Interviewer: The target is a RING-type E3 ubiquitin transferase from Asteraceae, possibly just one domain of it: MGKRRRRTSSSSTSSSPSSSSSTNTSSPCSDTMQQLDAQLLFGIMLAALSNHELGATSEGTLVIQKALDHLLLSLLSKSPNSVMQSQQTLHIPLISLLPVLLNSKCSVVACSGLETVGAASLFSIEMNEQIASDGEIVKGLITAVTSSRRSVAMAACNALLDLLTTSVGRCKLLEFSAIDNLMFLNLHHLQFP

The starting minibinder is: MRRFRRFRSLKGRYRRLMIRLLEVELEELYERKKAAAGDSAASRRYESEIEEMSRFLERFRRR

Co-folded model of the target and the binder:
Amino acid sequence: MGKRRRRTSSSSTSSSPSSSSSTNTSSPCSDTMQQLDAQLLFGIMLAALSNHELGATSEGTLVIQKALDHLLLSLLSKSPNSVMQSQQTLHIPLISLLPVLLNSKCSVVACSGLETVGAASLFSIEMNEQIASDGEIVKGLITAVTSSRRSVAMAACNALLDLLTTSVGRCKLLEFSAIDNLMFLNLHHLQFP
Amino acid sequence: MRRFRRFRSLKGRYRRLMIRLLEVELEELYERKKAAAGDSAASRRYESEIEEMSRFLERFRRR
């Protein structure tokens, strides 16, 4: 059964500008407090990722996990969210943070990063392409598939399955020859439990 | 809902991933065979690879 992976007309969903400035709102309400909390949480996560000693503490790990949970909820709901709005304003930090998350010695952080890869890859064609085109993220995914930490290996498989559901993800991983590498590694795990 | 994704065995996840990887590789091999229509030697090599990969895929789809 031939499936043409060369449909290549990535759906031409123009990114409708849903960006909104994170400017202050004059109305003090629970929405303002929710947006401030998300911005603060994201800022604390960036600080914990930038400071090895802080990030390695149980408190730093919890902050990172909670910030990623907020991001994931926003990605899955596709609703405006202060985490997504802050990330869009600083649009590089999420993609640049993913290799750090995937390489974490803390299984909870690594799994959260892998879940973020999966959710972000399904969020938009642009994020899918950026993730699949990033050699450090792809290297981190391949390493995570072979992890002795079961939760990490499981999350890596799920993230790769998410990435491979889109034509852009399949195309990019083929261009990197990552499919062959993954088949070799995956076959080893299936034959030698 | 996402936080409550069903967790299957790790081996089951590897099996699903292997099936998907084989499907992707087969699609690529078919496209390469089409592109090599004017080169009978290359076309036969791709056909041999397709047959081999299809047998692997059958092993993982059974049961």

Designer: All structures and outcomes here are computed predictions, not measurements.

Interviewer: In the first trial, what does Arg20→Leu do to the binder?

Designer: Arg20, in the binder's first helix, rests against the target's Leu161 and Leu164, close to the similarly charged Arg170. With leucine, predicted binding is much weaker. Leu20 reaches only Leu164, and the binder's Glu28 loses the target's Leu174. Arginine's long, flexible stem may be worth more than the charge repulsion costs.

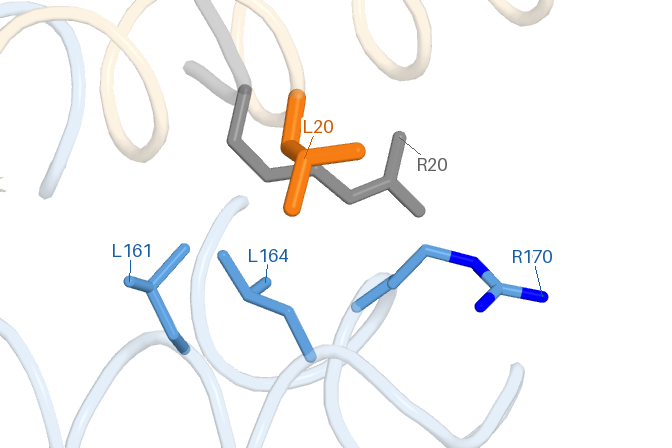
Arg20→Leu near the target's Leu161, Leu164 and Arg170, with the old side chain gray, the new one orange and target residues blue. These views use one predicted model apiece and draw its polar contacts as dashes; the description keeps to bonds found in a majority of the models.

Interviewer: And Arg20→Trp?

Designer: This replaces the same leucine-facing arginine with a broad ring system, and is predicted to be very harmful. No reliable binding arrangement emerges, so I can only suggest that tryptophan is too bulky or rigid here.

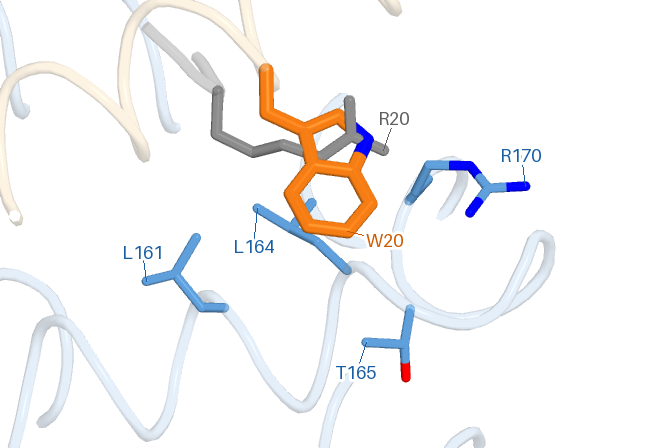
Arg20→Trp with the target's Leu161, Leu164, Thr165 and Arg170.

Interviewer: What about Tyr14→Arg + Arg15→Met + Leu17→Met?

Designer: All lie in the first helix. Tyr14 contacts the target's Val145, Asn186 and Leu190, Leu17 covers Cys157, Leu160 and Leu161, and Arg15 has no stable partner. The variant is predicted to bind worse. Arg14 hydrogen-bonds to the backbone of Val145 and Ser147, Met15 grazes Leu190, and Met17 meets Val145 and Cys157. The binder's Arg3 gains a salt bridge to the target's Asp162. The new polar bonds may not repay the lost hydrophobic packing, though no single substitution can be blamed.

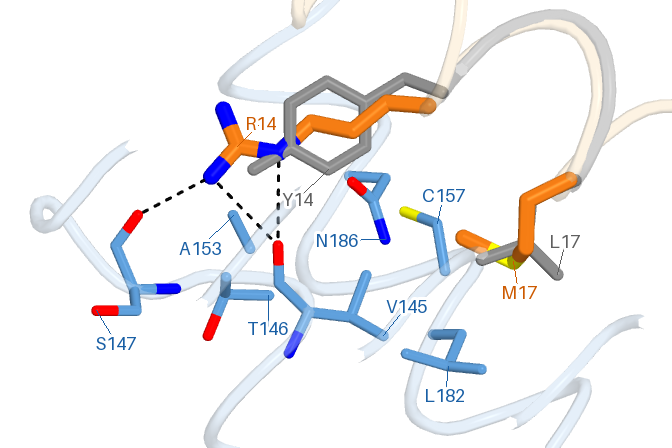
Tyr14→Arg and Leu17→Met among target residues including Val145, Ser147, Cys157 and Asn186.

Interviewer: How does Arg20→Tyr fare?

Designer: The arginine again starts against the target's Leu161 and Leu164, and with tyrosine the binder is predicted to bind more weakly. Despite added contacts from the binder's Leu10, Arg13 and Tyr14, Tyr20 misses Leu161, and Glu28 loses the target's Leu174. The arginine's reach and flexibility seem hard to replace, so the parent sequence remains the starting design.

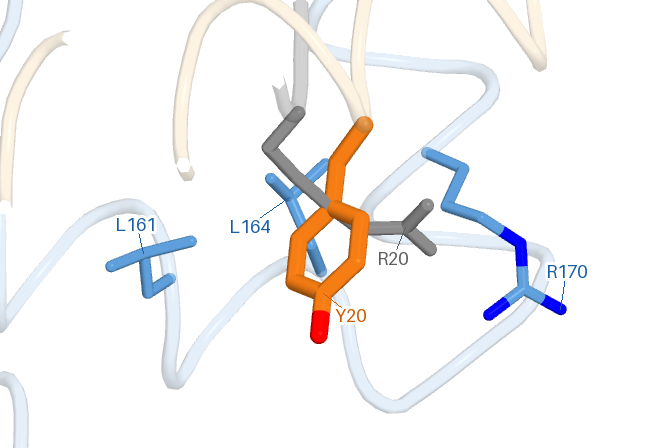
Arg20→Tyr beside the target's Leu161, Leu164 and Arg170.

Interviewer: What happens with Arg16→Pro + Met18→Leu + Phe60→Tyr?

Designer: Arg16 brushes the target's Leu161, Met18 sits on Met183, and Phe60, in the second helix, has no steady target contact. Predicted binding is far weaker, and the binder cannot be placed with confidence. Proline lacks the backbone hydrogen a helix needs, making it a plausible but unproven cause.

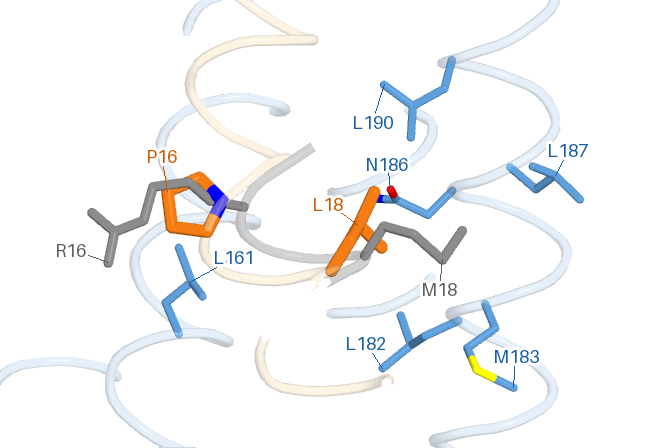
Met18→Leu and Arg16→Pro, overlaid on the parent's pose near the target's Leu161, Met183 and Leu190.

Interviewer: And Leu10→Trp + Arg13→Trp + Arg16→Phe?

Designer: In the first helix, Leu10 touches the target's Arg150, Ala153 and Met154. Arg13 lies on Met154 and hydrogen-bonds to Asn158, while Arg16 skims Leu161. The combination is predicted to bind far worse, with no dependable pose. So many large rings together may crowd the interface, but their effects cannot be separated.

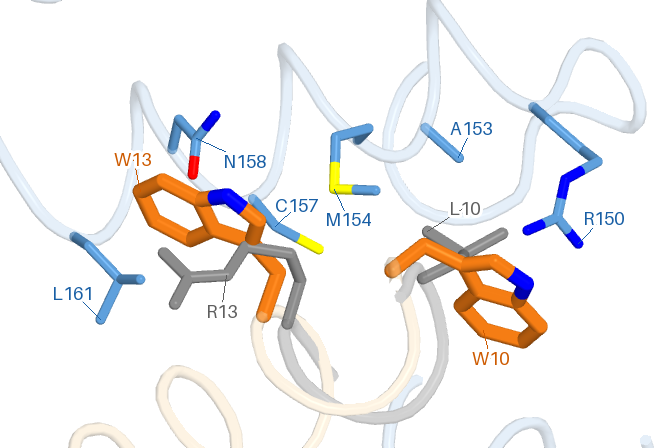
Arg13→Trp and Leu10→Trp, overlaid on the parent's pose near the target's Arg150, Met154 and Asn158.

Interviewer: What comes of Tyr14→Val + Leu22→Ile + Glu28→Gln?

Designer: Tyr14 sits against the target's Val145, Asn186 and Leu190. Further along the helix, Leu22 has no regular partner and Glu28 touches Leu174. This set is predicted to be harmful. The binder shifts, with Val14 on Leu190 and Phe192, Ile22 just reaching Ile179, and Gln28 still on Leu174. Valine may be too small to fill tyrosine's place, though the other substitutions could contribute.

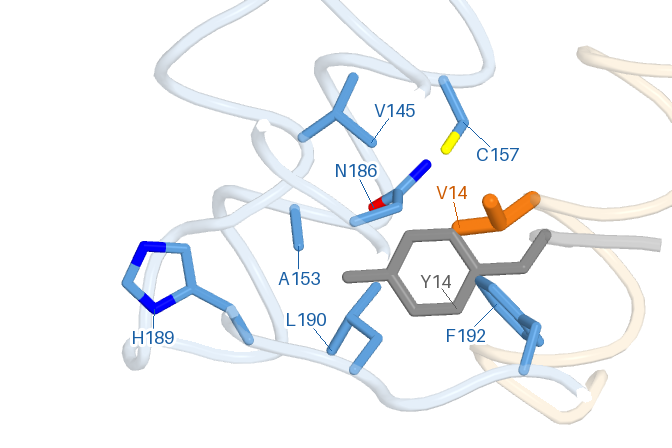
Tyr14→Val with target residues including Val145, Asn186, Leu190 and Phe192.

Interviewer: What does Arg2→His do?

Designer: Arg2, in the binder's opening loop, leans on the target's Leu76. The substitution is predicted to be harmless but brings no gain, so it is not kept. His2 has no lasting contact, and the binder's Leu10 loses the target's Arg150. Neither lost contact appears essential.

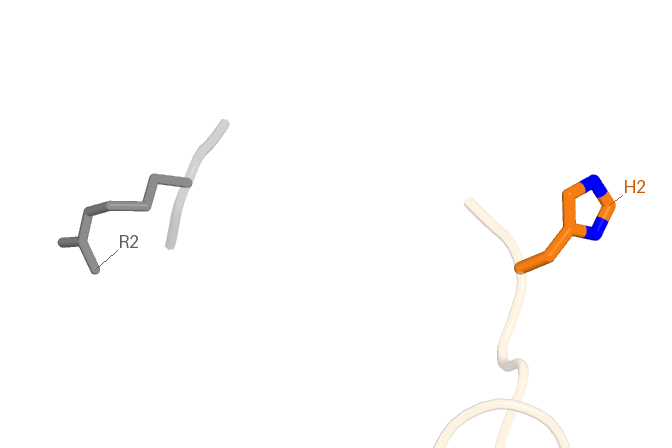
Arg2→His, with the old binder overlaid on the new pose and no target residue close enough to draw.

Interviewer: And Leu10→Phe?

Designer: Leu10 faces the target's Arg150, Ala153 and Met154. With phenylalanine, the binder is predicted to bind more tightly. Phe10 keeps those partners and adds Val145, Cys157, Leu187 and Leu190, probably filling a hydrophobic hollow that leucine only partly occupies. This becomes the parent sequence.

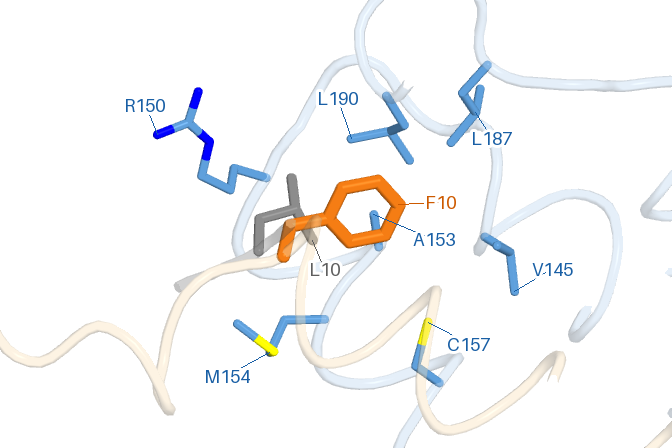
Leu10→Phe amid the target's Val145, Arg150, Ala153, Met154, Cys157, Leu187 and Leu190.

Interviewer: How about Ser9→Glu?

Designer: Ser9, just before the first helix, lightly touches the target's Met154. Predicted binding is about the same, and the parent sequence stands. Glu9 is equally peripheral. The binder's Phe7 and Arg13 gain packing on the target's Arg150 and Asn158, respectively, perhaps offsetting Phe10's loss of Met154 and Cys157.

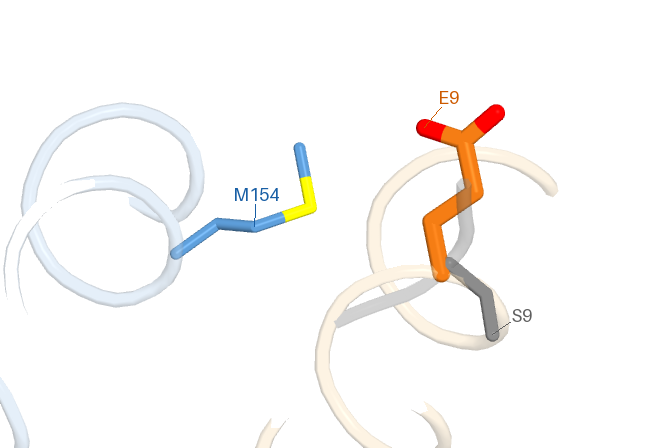
Ser9→Glu next to the target's Met154.

Interviewer: What about Arg13→Lys?

Designer: Arg13 lies on the target's Met154 and hydrogen-bonds to Asn158. The swap is predicted to be neutral and is not adopted. Lys13 packs against Cys157 and Asn158 and retains the hydrogen bond, so either long, positive side chain seems to serve.

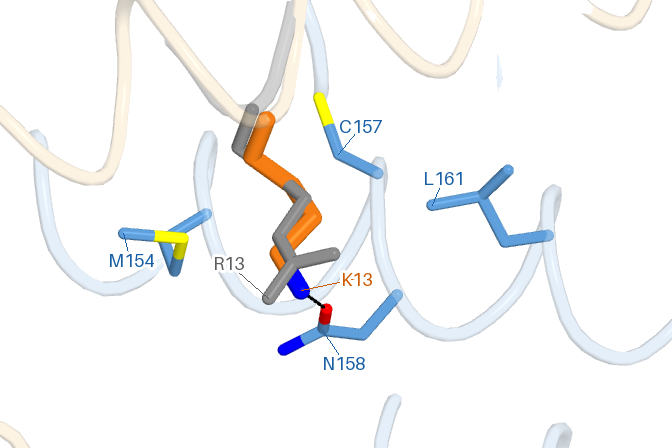
Arg13→Lys with the target's Met154, Cys157, Asn158 and Leu161.

Interviewer: And Phe4→Trp + Arg13→Lys + Arg63→Met?

Designer: Phe4 and Arg63 sit in the binder's terminal loops without stable target contacts, while Arg13 engages the target's Met154 and Asn158. Together the substitutions are predicted to be helpful, and all enter the parent sequence. Lys13 keeps both partners and the binder's Ser9 settles onto Met154, but Trp4 and Met63 find no steady partner. Lysine alone was neutral, and the contacts do not really explain the gain.

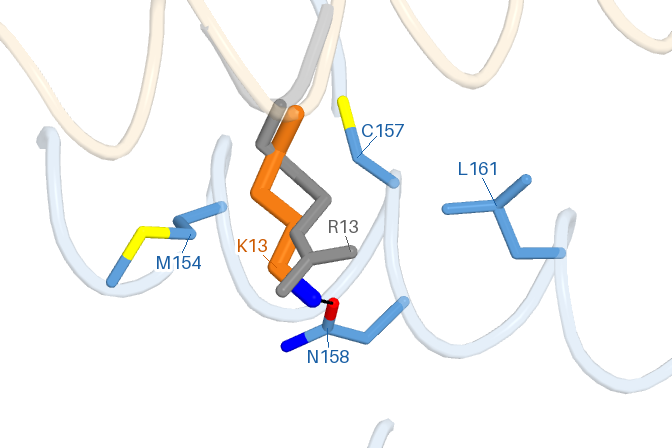
Arg13→Lys alongside the target's Met154, Cys157, Asn158 and Leu161.

Interviewer: What does Tyr14→Phe change?

Designer: Tyr14 now hydrogen-bonds to the backbone of the target's Leu182 and rests on Leu187 and Leu190. Without its hydroxyl, the binder is predicted to bind much more weakly. Phe14 still packs, against Val145, Cys157, Leu182 and Leu190, but the hydrogen bond is gone and the binder's Ser9 leaves the target's Met154. This site probably needs both a ring and a polar anchor, which arginine and valine also fail to combine.

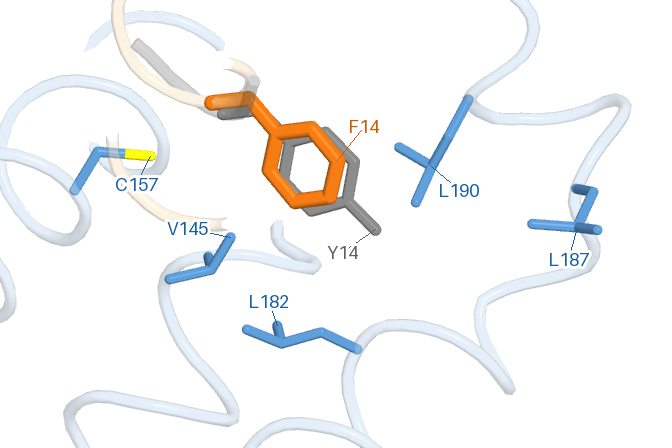
Tyr14→Phe among the target's Val145, Cys157, Leu182, Leu187 and Leu190.

Interviewer: And Arg16→Tyr?

Designer: Arg16 makes only glancing contact with the target's Leu161. Predicted binding is stronger with tyrosine, which joins the parent sequence. Its ring lies on Leu161, plausibly covering that hydrophobic side chain better. The opening loop may help too: Arg2 meets the target's Leu122 and forms a salt bridge with Asp162, while Trp4 reaches Asn158. The binder's Ser9 loses Met154, and its Arg20 loses Leu164 but is no longer close to the target's positive Arg170.

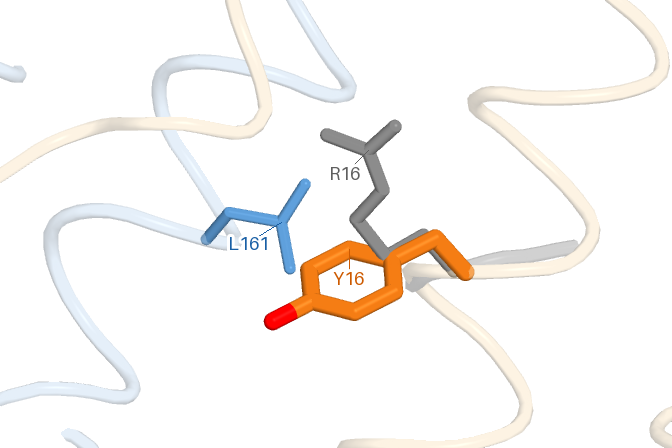
Arg16→Tyr beside the target's Leu161.

Interviewer: What about Phe10→Leu + Met18→Lys + Glu25→Val?

Designer: Phe10 nestles among the target's Val145, Ala153, Met154, Cys157 and Leu190. Met18 covers Leu182 and Met183, and Glu25 touches Leu174 and Ile179. The result is predicted to bind much worse. The binder shifts, leaving Leu10 on Arg150, Ala153 and Met154, Lys18 on Met183 and Leu190, and Val25 scarcely reaching Ile179. Tyr14's backbone bond moves from the target's Leu182 to Val145, and the binder's Leu22 and Phe56 lose contact. Undoing the Phe10 gain probably contributes, as may placing a charge on a hydrophobic patch.

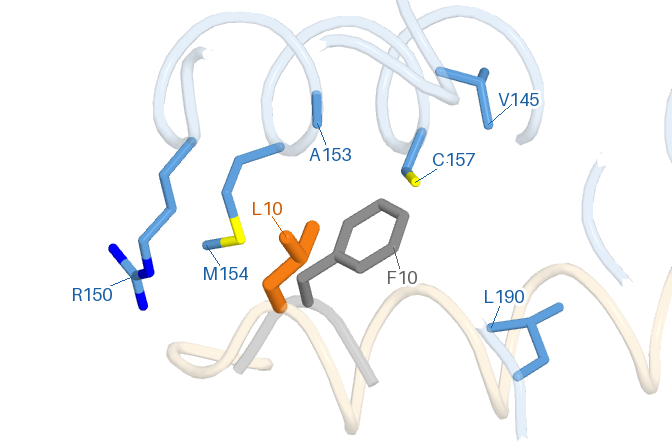
Phe10→Leu with the target's Val145, Arg150, Ala153, Met154, Cys157 and Leu190.

Interviewer: Which design comes out best overall?

Designer: The one carrying Phe4→Trp + Leu10→Phe + Arg13→Lys + Arg16→Tyr + Arg63→Met. It has a confidently modelled interface and is predicted to bind far better than the start: MRRWRRFRSFKGKYRYLMIRLLEVELEELYERKKAAAGDSAASRRYESEIEEMSRFLERFRRM

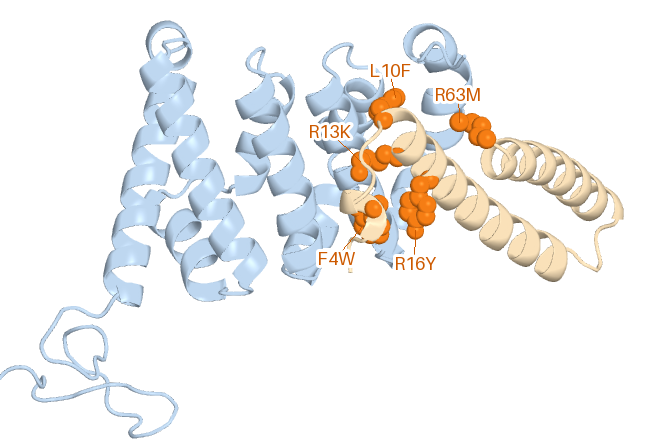
The final complex, with the target pale blue, the binder pale orange and side chains that differ from the start as orange spheres.

Interviewer: What does this target want from a binder?

Designer: The predictions favor a helix laid along its largely hydrophobic helical surface. On the binder, they favor phenylalanine at 10 to fill the hollow by the target's Val145 and Cys157, tyrosine at 14 to pack and bond to Leu182's backbone, and tyrosine at 16 over Leu161. Position 13 takes lysine or arginine to hydrogen-bond with Asn158, and position 20 prefers its long, flexible arginine.

The binder's Leu17, Met18, Leu21, Leu22 and Val24 extend the hydrophobic face, supported by Glu25, Glu28, Phe56 and Phe60, while Arg2 and Trp4 reach the target's Asp162. These roles rest mainly on modelled contacts.

The predictions disfavor removing Tyr14's hydroxyl, shrinking Phe10, or putting leucine, tyrosine or tryptophan at 20. Less certainly, since these come only in combinations, they argue against proline within the helix, lysine at 18, and large rings at 10, 13 and 16 all at once.